# Mutating a minibinder against a succinylglutamate desuccinylase/aspartoacylase domain protein

The target was a bacterial succinylglutamate desuccinylase/aspartoacylase catalytic domain-containing protein.

Target sequence: MILRSLRGRLTSRSCLNHPTPDETKRMRDAFEIGNRSIDSGTIQQAALQVGPAADGRSREIPLLVCHGATEGPILWINGATHGDEPEGAFSIFRLFDQLDSSALSGTVVGVPAMNVPAFEAGKRGDPLDSFTYDMNRIYPGHFDGYPTERAAWAHWVAMKDACDLQIAIHSGGEHSYLAHMIFAPNNPQSMELAAAMGTPWDLVFRSGVGGNNPVSKMAELGKAGITVELGGNCRTLTGDSCRR

Starting binder: SEEDFTLQVDPSLVAPARIKIDDDGDVTVHVDVYGDITMKQILRIAELLRGAKRIIITQNPAQ

Predicted starting complex, target first:
Amino acid sequence: MILRSLRGRLTSRSCLNHPTPDETKRMRDAFEIGNRSIDSGTIQQAALQVGPAADGRSREIPLLVCHGATEGPILWINGATHGDEPEGAFSIFRLFDQLDSSALSGTVVGVPAMNVPAFEAGKRGDPLDSFTYDMNRIYPGHFDGYPTERAAWAHWVAMKDACDLQIAIHSGGEHSYLAHMIFAPNNPQSMELAAAMGTPWDLVFRSGVGGNNPVSKMAELGKAGITVELGGNCRTLTGDSCRR
Amino acid sequence: SEEDFTLQVDPSLVAPARIKIDDDGDVTVHVDVYGDITMKQILRIAELLRGAKRIIITQNPAQ
């Protein structure tokens, strides 16, 4: 017994490291989101419930979820916080076409279109929400607020406790001459994420902590979040920017 | 290797900076800004430091 315990401790030098894939095998717990249970090793669609629209239809934020077979961090990646910035949505669709859930260590939650009404209209904000037009300025939102505030709240509540790393994808026409740019809150966790992005992310702006956008709210929780700018319409960027 | 210097961004903004050159000869420049900075000033810094492999601009609280 004592010798087995000592051998267990000596061989458990590997236990001072992260578990091997065999120890976190194919039966890891399901990922719970939006009242869905997503089995490990799968890619599935989900949705966040925002609540009824003025016409009585239920509003949702559609999700893509890759719940990896192996334990690891939870990454949230979102696009189209502004509906006239579709490059993030395209990048997320391409990412999910390439993901292999059986090889992934962790979970990826993709939100191709954060502001669905704005995205469908091709506008910066929901054309039917004149009070809270810019979704990127109203976080954490309000449960019983205007339509865009309710969408931000649904996203925030789902993400804040189930997210280790967040990437928000933005673009802007007037920024089309910057190839690749990162905005990061100046907390250690976000700066580590920004550094890990590598080439071609050659310009990093470290902002102060604070603001009413999801990346700043994650930083206030001591979590990692960055905004990546793709430099405007996809024609002025290499195809690589759209694939990110 | 590292060297400190001062970057004159425009008439209203002077920023302390530090240049680092790694073993491969790749240049990283760190620029410290205190208080508000405009997008025009950020782009101006990128133009002045054209040639660096990476430019990191840190916004610090106003002095």

All structures here were computed, and every binding outcome was judged from those predicted interfaces rather than measured.

## 1. Ile37Asn, Lys53Arg, Ile56Asn

The starting binder served as the first template. Its loop residues Ile37 and Lys53 respectively lay against target Phe205 and grazed target Thr199 and Asp202, while Ile56, on strand 4, rested on target Arg206.

With these mutations, the binder was predicted to bind far less strongly, and the template stayed. No reliable complex emerged. Replacing two greasy isoleucines with polar asparagines may have cost important packing.

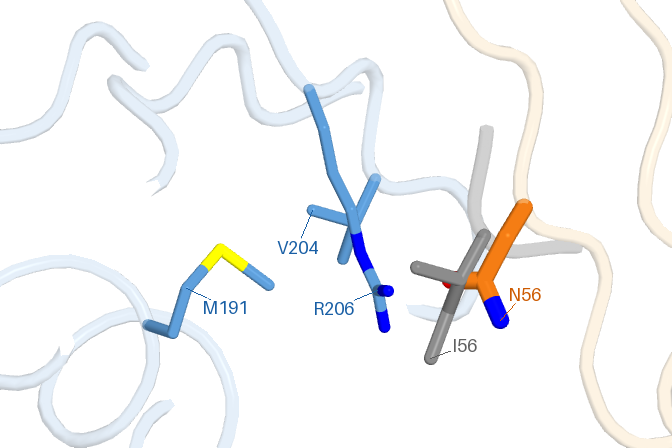
Ile56Asn near target Met191, Val204 and Arg206, with the old side chain gray, the new one orange and target residues blue. These views use one predicted model apiece and draw its polar contacts as dashes; the text follows the consensus of the predictions, so the two can differ.

## 2. Lys53Ala, Ile55Thr

Binder Lys53 brushed target Thr199 and Asp202. Ile55, on strand 4, touched target Leu203 and formed backbone hydrogen bonds with Asp202 and Val204.

Once both mutations were made, the predicted interaction was badly undermined, and they were dropped. The mutant could not be placed confidently. Losing a positive charge near Asp202 or hydrophobic surface near Leu203 could have contributed.

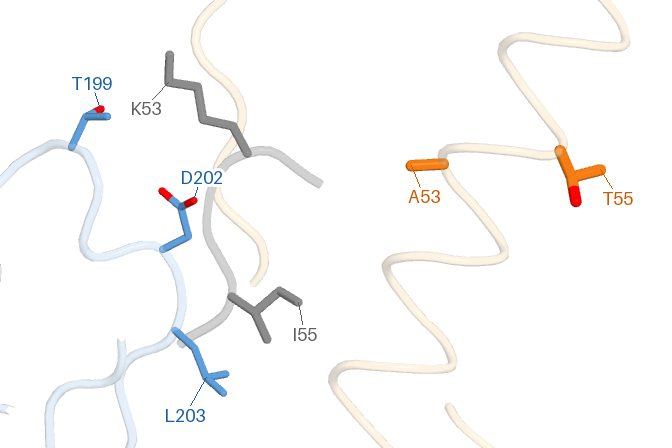
Ile55Thr and Lys53Ala overlaid on the template's pose, near target Thr199, Asp202 and Leu203.

## 3. Val14Ser, Lys20Glu, Ile55Thr, Gln59Lys

Binder Val14 and Lys20, on strand 2, had no regular target partners. Ile55 paired with target Asp202 and Val204 and touched Leu203. Gln59, on strand 4, lay against target Phe205 and Ser207 and hydrogen-bonded to the backbones of Arg206 and Gly208.

Introducing these mutations raised predicted binding, and this mutant became the template. Thr55 kept isoleucine's contacts, while Lys59 lost only the Gly208 bond, so the contacts did not explain the gain. Threonine, branched like isoleucine and comfortable in strands, was tolerated here, casting suspicion on Lys53Ala in mutant 2.

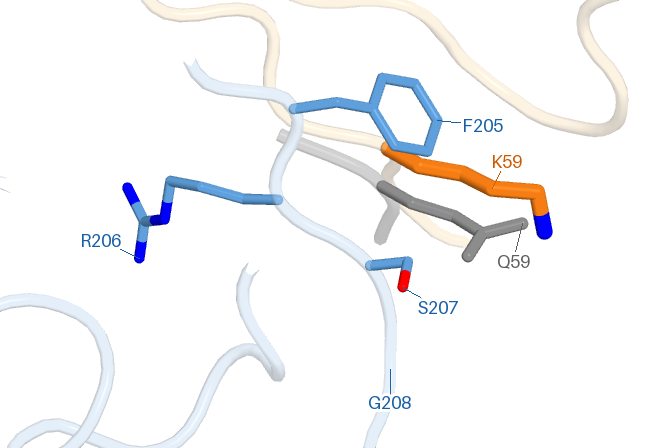
Gln59Lys beside target Phe205, Arg206, Ser207 and Gly208.

## 4. Ile42Val, Lys53Ser, Arg54Ile, Thr58Trp

Binder Ile42, on helix 1, pressed against target Phe205, and Lys53 skimmed Thr199 and Asp202. On strand 4, Arg54 hydrogen-bonded to the target backbone at Ala195, Gly198 and Trp201, and Thr58 bonded to target Arg206.

Edited this way, the binder was expected to bind much less strongly and was set aside. Its position on the target was uncertain. Isoleucine has no side-chain donors to replace arginine's, a plausible cost among several.

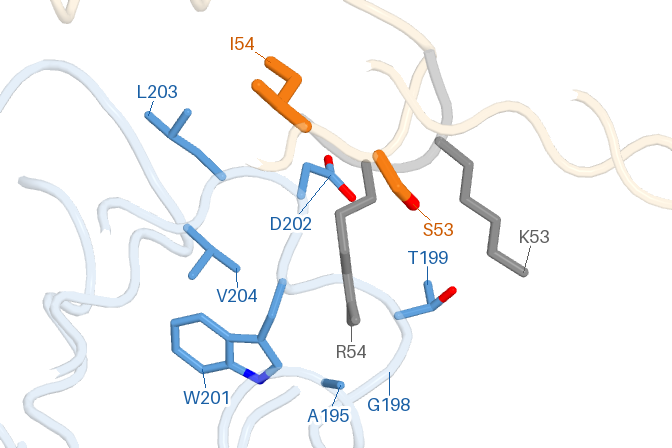
Arg54Ile and Lys53Ser overlaid on the template's pose, near target Ala195, Gly198, Trp201 and Asp202.

## 5. Ala46Phe, Arg54Leu, Ile56Phe, Ile57His

Binder Ala46, on helix 1, touched target Leu203, and Arg54 bonded to the target backbone. Ile56 rested on target Val204 and Arg206. Ile57, mid-strand, paired with their backbones and nestled against Leu203 and Phe205.

After these substitutions, the modelled interaction was greatly weakened, leaving the template in place. No convincing arrangement was found. Bulky rings may have crowded the interface, and arginine's hydrogen-bond donors were gone again.

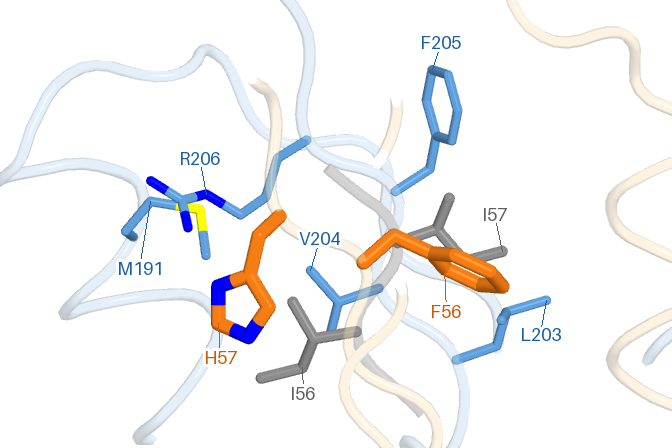
Ile57His and Ile56Phe overlaid on the template's pose, near target Leu203, Val204, Phe205 and Arg206.

## 6. Lys40Glu, Ala46Gly, Thr58Gln

On binder helix 1, Lys40 had no steady partner and Ala46 met target Leu203. Thr58 leaned on target Arg206 and hydrogen-bonded to it.

Making these mutations increased predicted binding, and all were carried forward. Gly46 only grazed Leu203, Glu40 stayed clear of the target, and Gln58 kept both interactions with Arg206. Glutamine's longer, flexible side chain may suit that arginine, but the contacts showed no obvious gain.

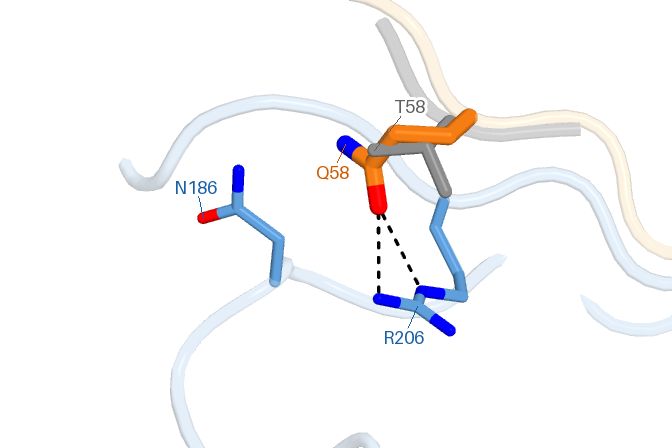
Thr58Gln near target Asn186 and Arg206.

## 7. Gly46Ala, Thr55Ile, Gln58Thr

This mutant restored three starting residues. Binder Gly46 had skimmed target Leu203, Thr55 had touched it while pairing with Asp202 and Val204, and Gln58 had bonded to Arg206.

With the reversions, the binder was predicted to bind less strongly, so the template held. Ala46 regained contact with Leu203, and binder Met39 reached target Leu178. However, Thr58 made no hydrogen bond to Arg206, and binder Arg54 lost its bond to target Trp201. Those polar losses may have outweighed the extra packing.

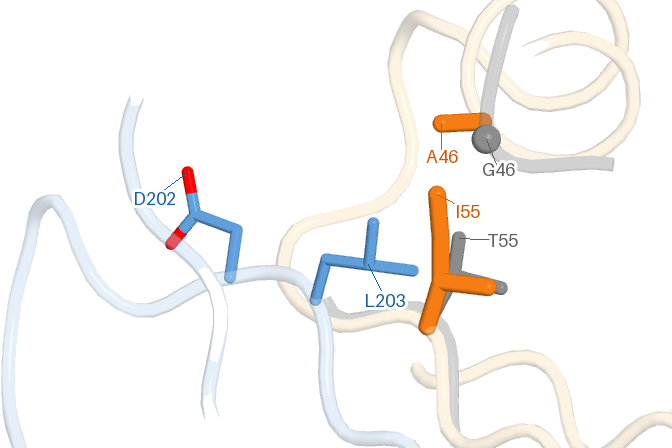
Thr55Ile and Gly46Ala near target Asp202 and Leu203.

## 8. Glu47Arg, Ile56Thr, Gln58Arg, Lys59Leu

Binder Glu47, on helix 1, had no consistent target contact. Ile56, Gln58 and Lys59 all engaged target Arg206, and Lys59 also touched Phe205 and Ser207.

Once these mutations were in, the predicted interaction deteriorated sharply, and none was kept. The binder had no dependable placement. Arg58 may have repelled Arg206, while Thr56 offered it less nonpolar surface.

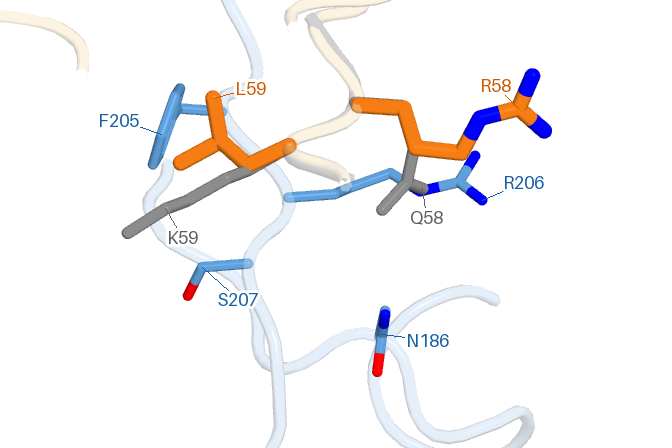
Lys59Leu and Gln58Arg overlaid on the template's pose, near target Asn186, Phe205, Arg206 and Ser207.

## 9. Pro11Asp, His30Asn, Leu49Asn, Arg50Lys

Binder Pro11 (loop), His30 (strand 3) and Leu49 (helix 1) made no lasting target contacts. Arg50, in a loop, brushed target Arg244.

Introducing this set improved predicted binding, making it the new template. None of the new residues steadily touched the target, but binder Met39 gained contact with target Leu178. That contact had also appeared in mutant 7, so it was not a sufficient explanation.

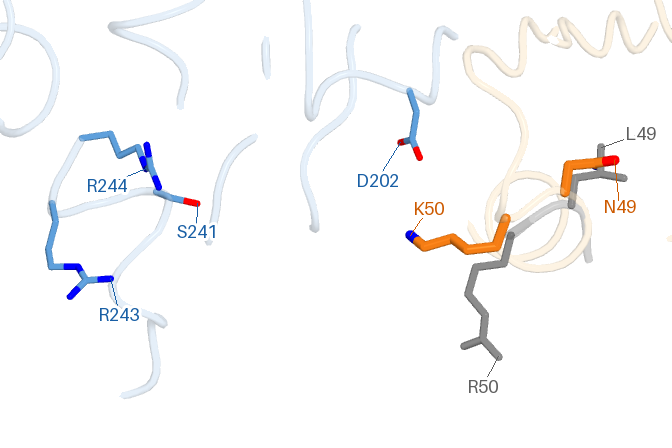
Arg50Lys and Leu49Asn near target Asp202, Ser241, Arg243 and Arg244.

## 10. Ile19Arg, Ala62Pro

Neither binder Ile19, on strand 2, nor Ala62, in the tail, regularly touched the target.

Carrying both mutations, the binder was expected to bind more strongly, and it took over as the template. The new residues also lacked steady contacts. Proline might have stiffened the tail, but the interface offered no explanation.

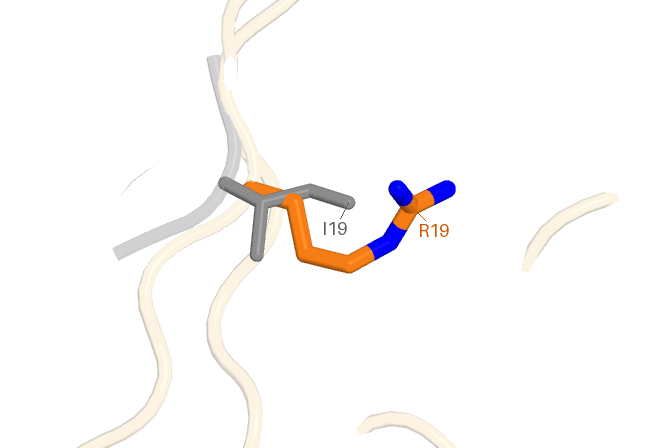
Ile19Arg, with no target residue close enough to be drawn.

## 11. Leu43Phe, Arg54Ile, Ile56Pro

Binder Leu43, on helix 1, lightly touched target Leu178, Met181 and Leu203. Arg54 now lay against target Asp202 and bonded to the backbones of Met197 and Trp201. Ile56 rested on target Arg206.

Once these changes were made, the modelled interaction was severely weakened, and the template remained. No trustworthy complex formed. Proline's constrained backbone probably distorted the pairing strand, compounding the loss of arginine's donors.

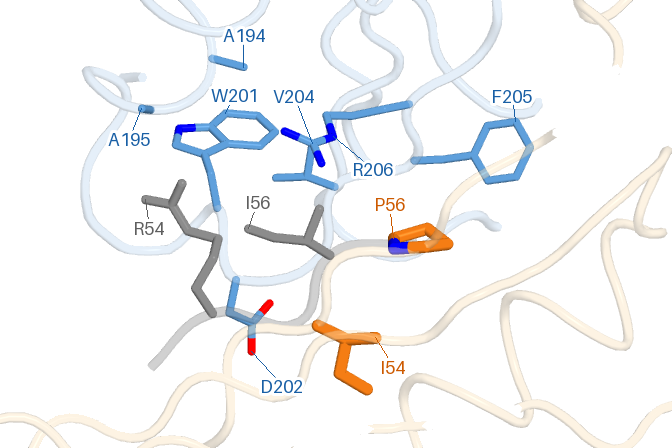
Arg54Ile and Ile56Pro overlaid on the template's pose, near target Trp201, Asp202, Val204 and Arg206.

## 12. Met39Phe, Ile57Leu, Lys59Ala

Binder Met39, on helix 1, bridged target Leu178 and Phe183. Ile57 sat against target Leu203 and Phe205, and Lys59 touched Phe205 and paired with Arg206's backbone.

Introducing these mutations greatly lowered predicted binding, so they were discarded. Phe39 lost Leu178, Leu57 lost Leu203, and Ala59 lost the backbone bond. New contacts elsewhere, including binder Leu43 with target Leu178 and Pro62 with target Phe183, apparently could not compensate. Side-chain shape seemed to matter as well as hydrophobicity.

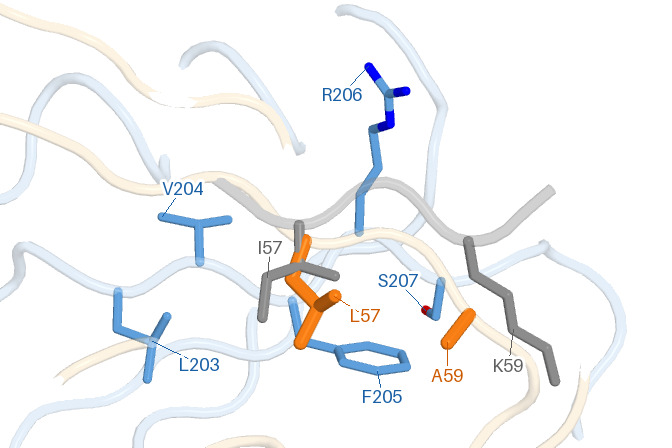
Ile57Leu and Lys59Ala along target Leu203, Val204, Phe205, Arg206 and Ser207.

## 13. Ile42Leu, Ile57Met

Binder Ile42 met target Met181 and Phe205, while Ile57 met Leu203 and Phe205 and paired with Val204 and Arg206.

With these swaps, the binder was predicted to bind far less strongly, and the template was retained. Its placement became unreliable. Both replacements were hydrophobic and similar in size to isoleucine, suggesting that its branching near the backbone mattered at one or both positions.

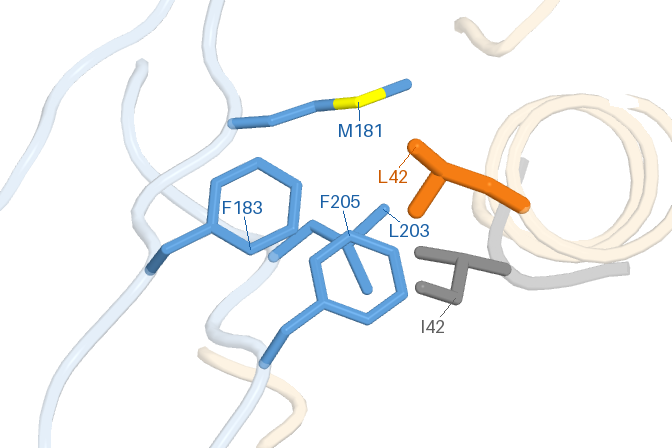
Ile42Leu near target Met181, Phe183, Leu203 and Phe205.

## 14. Met39Asp, Lys53Glu

Binder Met39 lay across target Leu178 and Phe183, and Lys53 just reached target Asp202.

Once both became acidic, the predicted interaction was heavily undermined, and the mutant was dropped. Asp39 only grazed methionine's partners, although binder Ile42 and Leu43 picked up Phe183 and Leu178, respectively. Glu53 remained near Asp202. A charge beside a greasy patch and repulsion between acids were both plausible penalties.

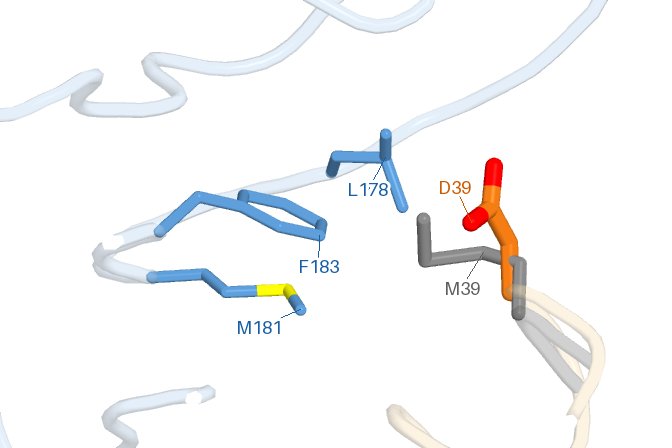
Met39Asp near target Leu178, Met181 and Phe183.

## 15. Met39Leu, Arg54Trp, Ile57Leu, Gln58Ser

Binder Met39 touched target Leu178 and Phe183, and Ile57 touched Leu203 and Phe205. Arg54 bonded to the target backbone at Met197 and Trp201, and Gln58 to target Arg206.

Introducing these mutations cut predicted binding sharply, and the template stood. Leu39 shifted to target Met181, and Trp54 traded arginine's hydrogen bonds for contact with target Ala194 and Ala195. Leu57 again missed Leu203, and short Ser58 scarcely reached Arg206. These losses probably added up.

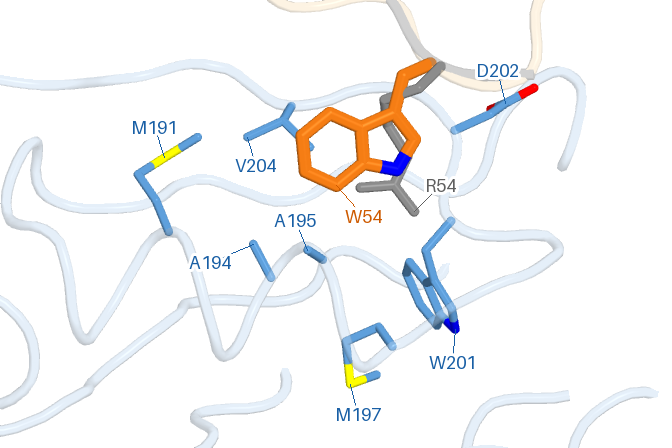
Arg54Trp near target Ala194, Ala195, Met197, Trp201 and Asp202.

## What this target wants from a binder

The best design was mutant 10, which accumulated the mutations of mutants 3, 6 and 9. It had a confidently modelled interface and was predicted to bind far better than the starting binder.

Final binder: SEEDFTLQVDDSLSAPARREIDDDGDVTVNVDVYGDITMEQILRIGELNKGAKRTIIQKNPPQ

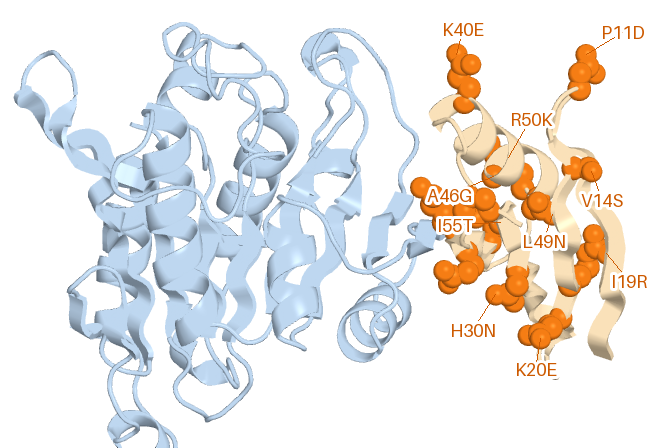
The final complex, with the target pale blue, the binder pale orange and side chains differing from the start as orange spheres.

Because mutations always came in groups, preferences at single positions remained inferences. The predictions favored a binder strand pairing, through positions 55, 57 and 59, with the target backbone at Asp202, Val204 and Arg206. Beside it, they favored binder Ile37, Ile42 and Ile57 around target Phe205, with Ile42 also reaching Met181 and Ile57 reaching Leu203. Flexible, nonpolar Met39 suited target Leu178 and Phe183.

On the polar side, they favored binder Arg54 donating hydrogen bonds to the target backbone, Lys53 near target Asp202, and neutral Gln58 joining hydrophobic Ile56 at target Arg206. Thr55, Lys59 and a tiny residue at 46 fitted the best design.

The predictions disfavored mutants with proline in the pairing strand, hydrophobic replacements for Arg54, charge at 39, or like charges facing target Asp202 or Arg206. Even conservative swaps at binder positions 42 and 57 accompanied large predicted losses, whereas every improved mutant left those isoleucines, Ile37, Met39, Lys53, Arg54 and Ile56 untouched.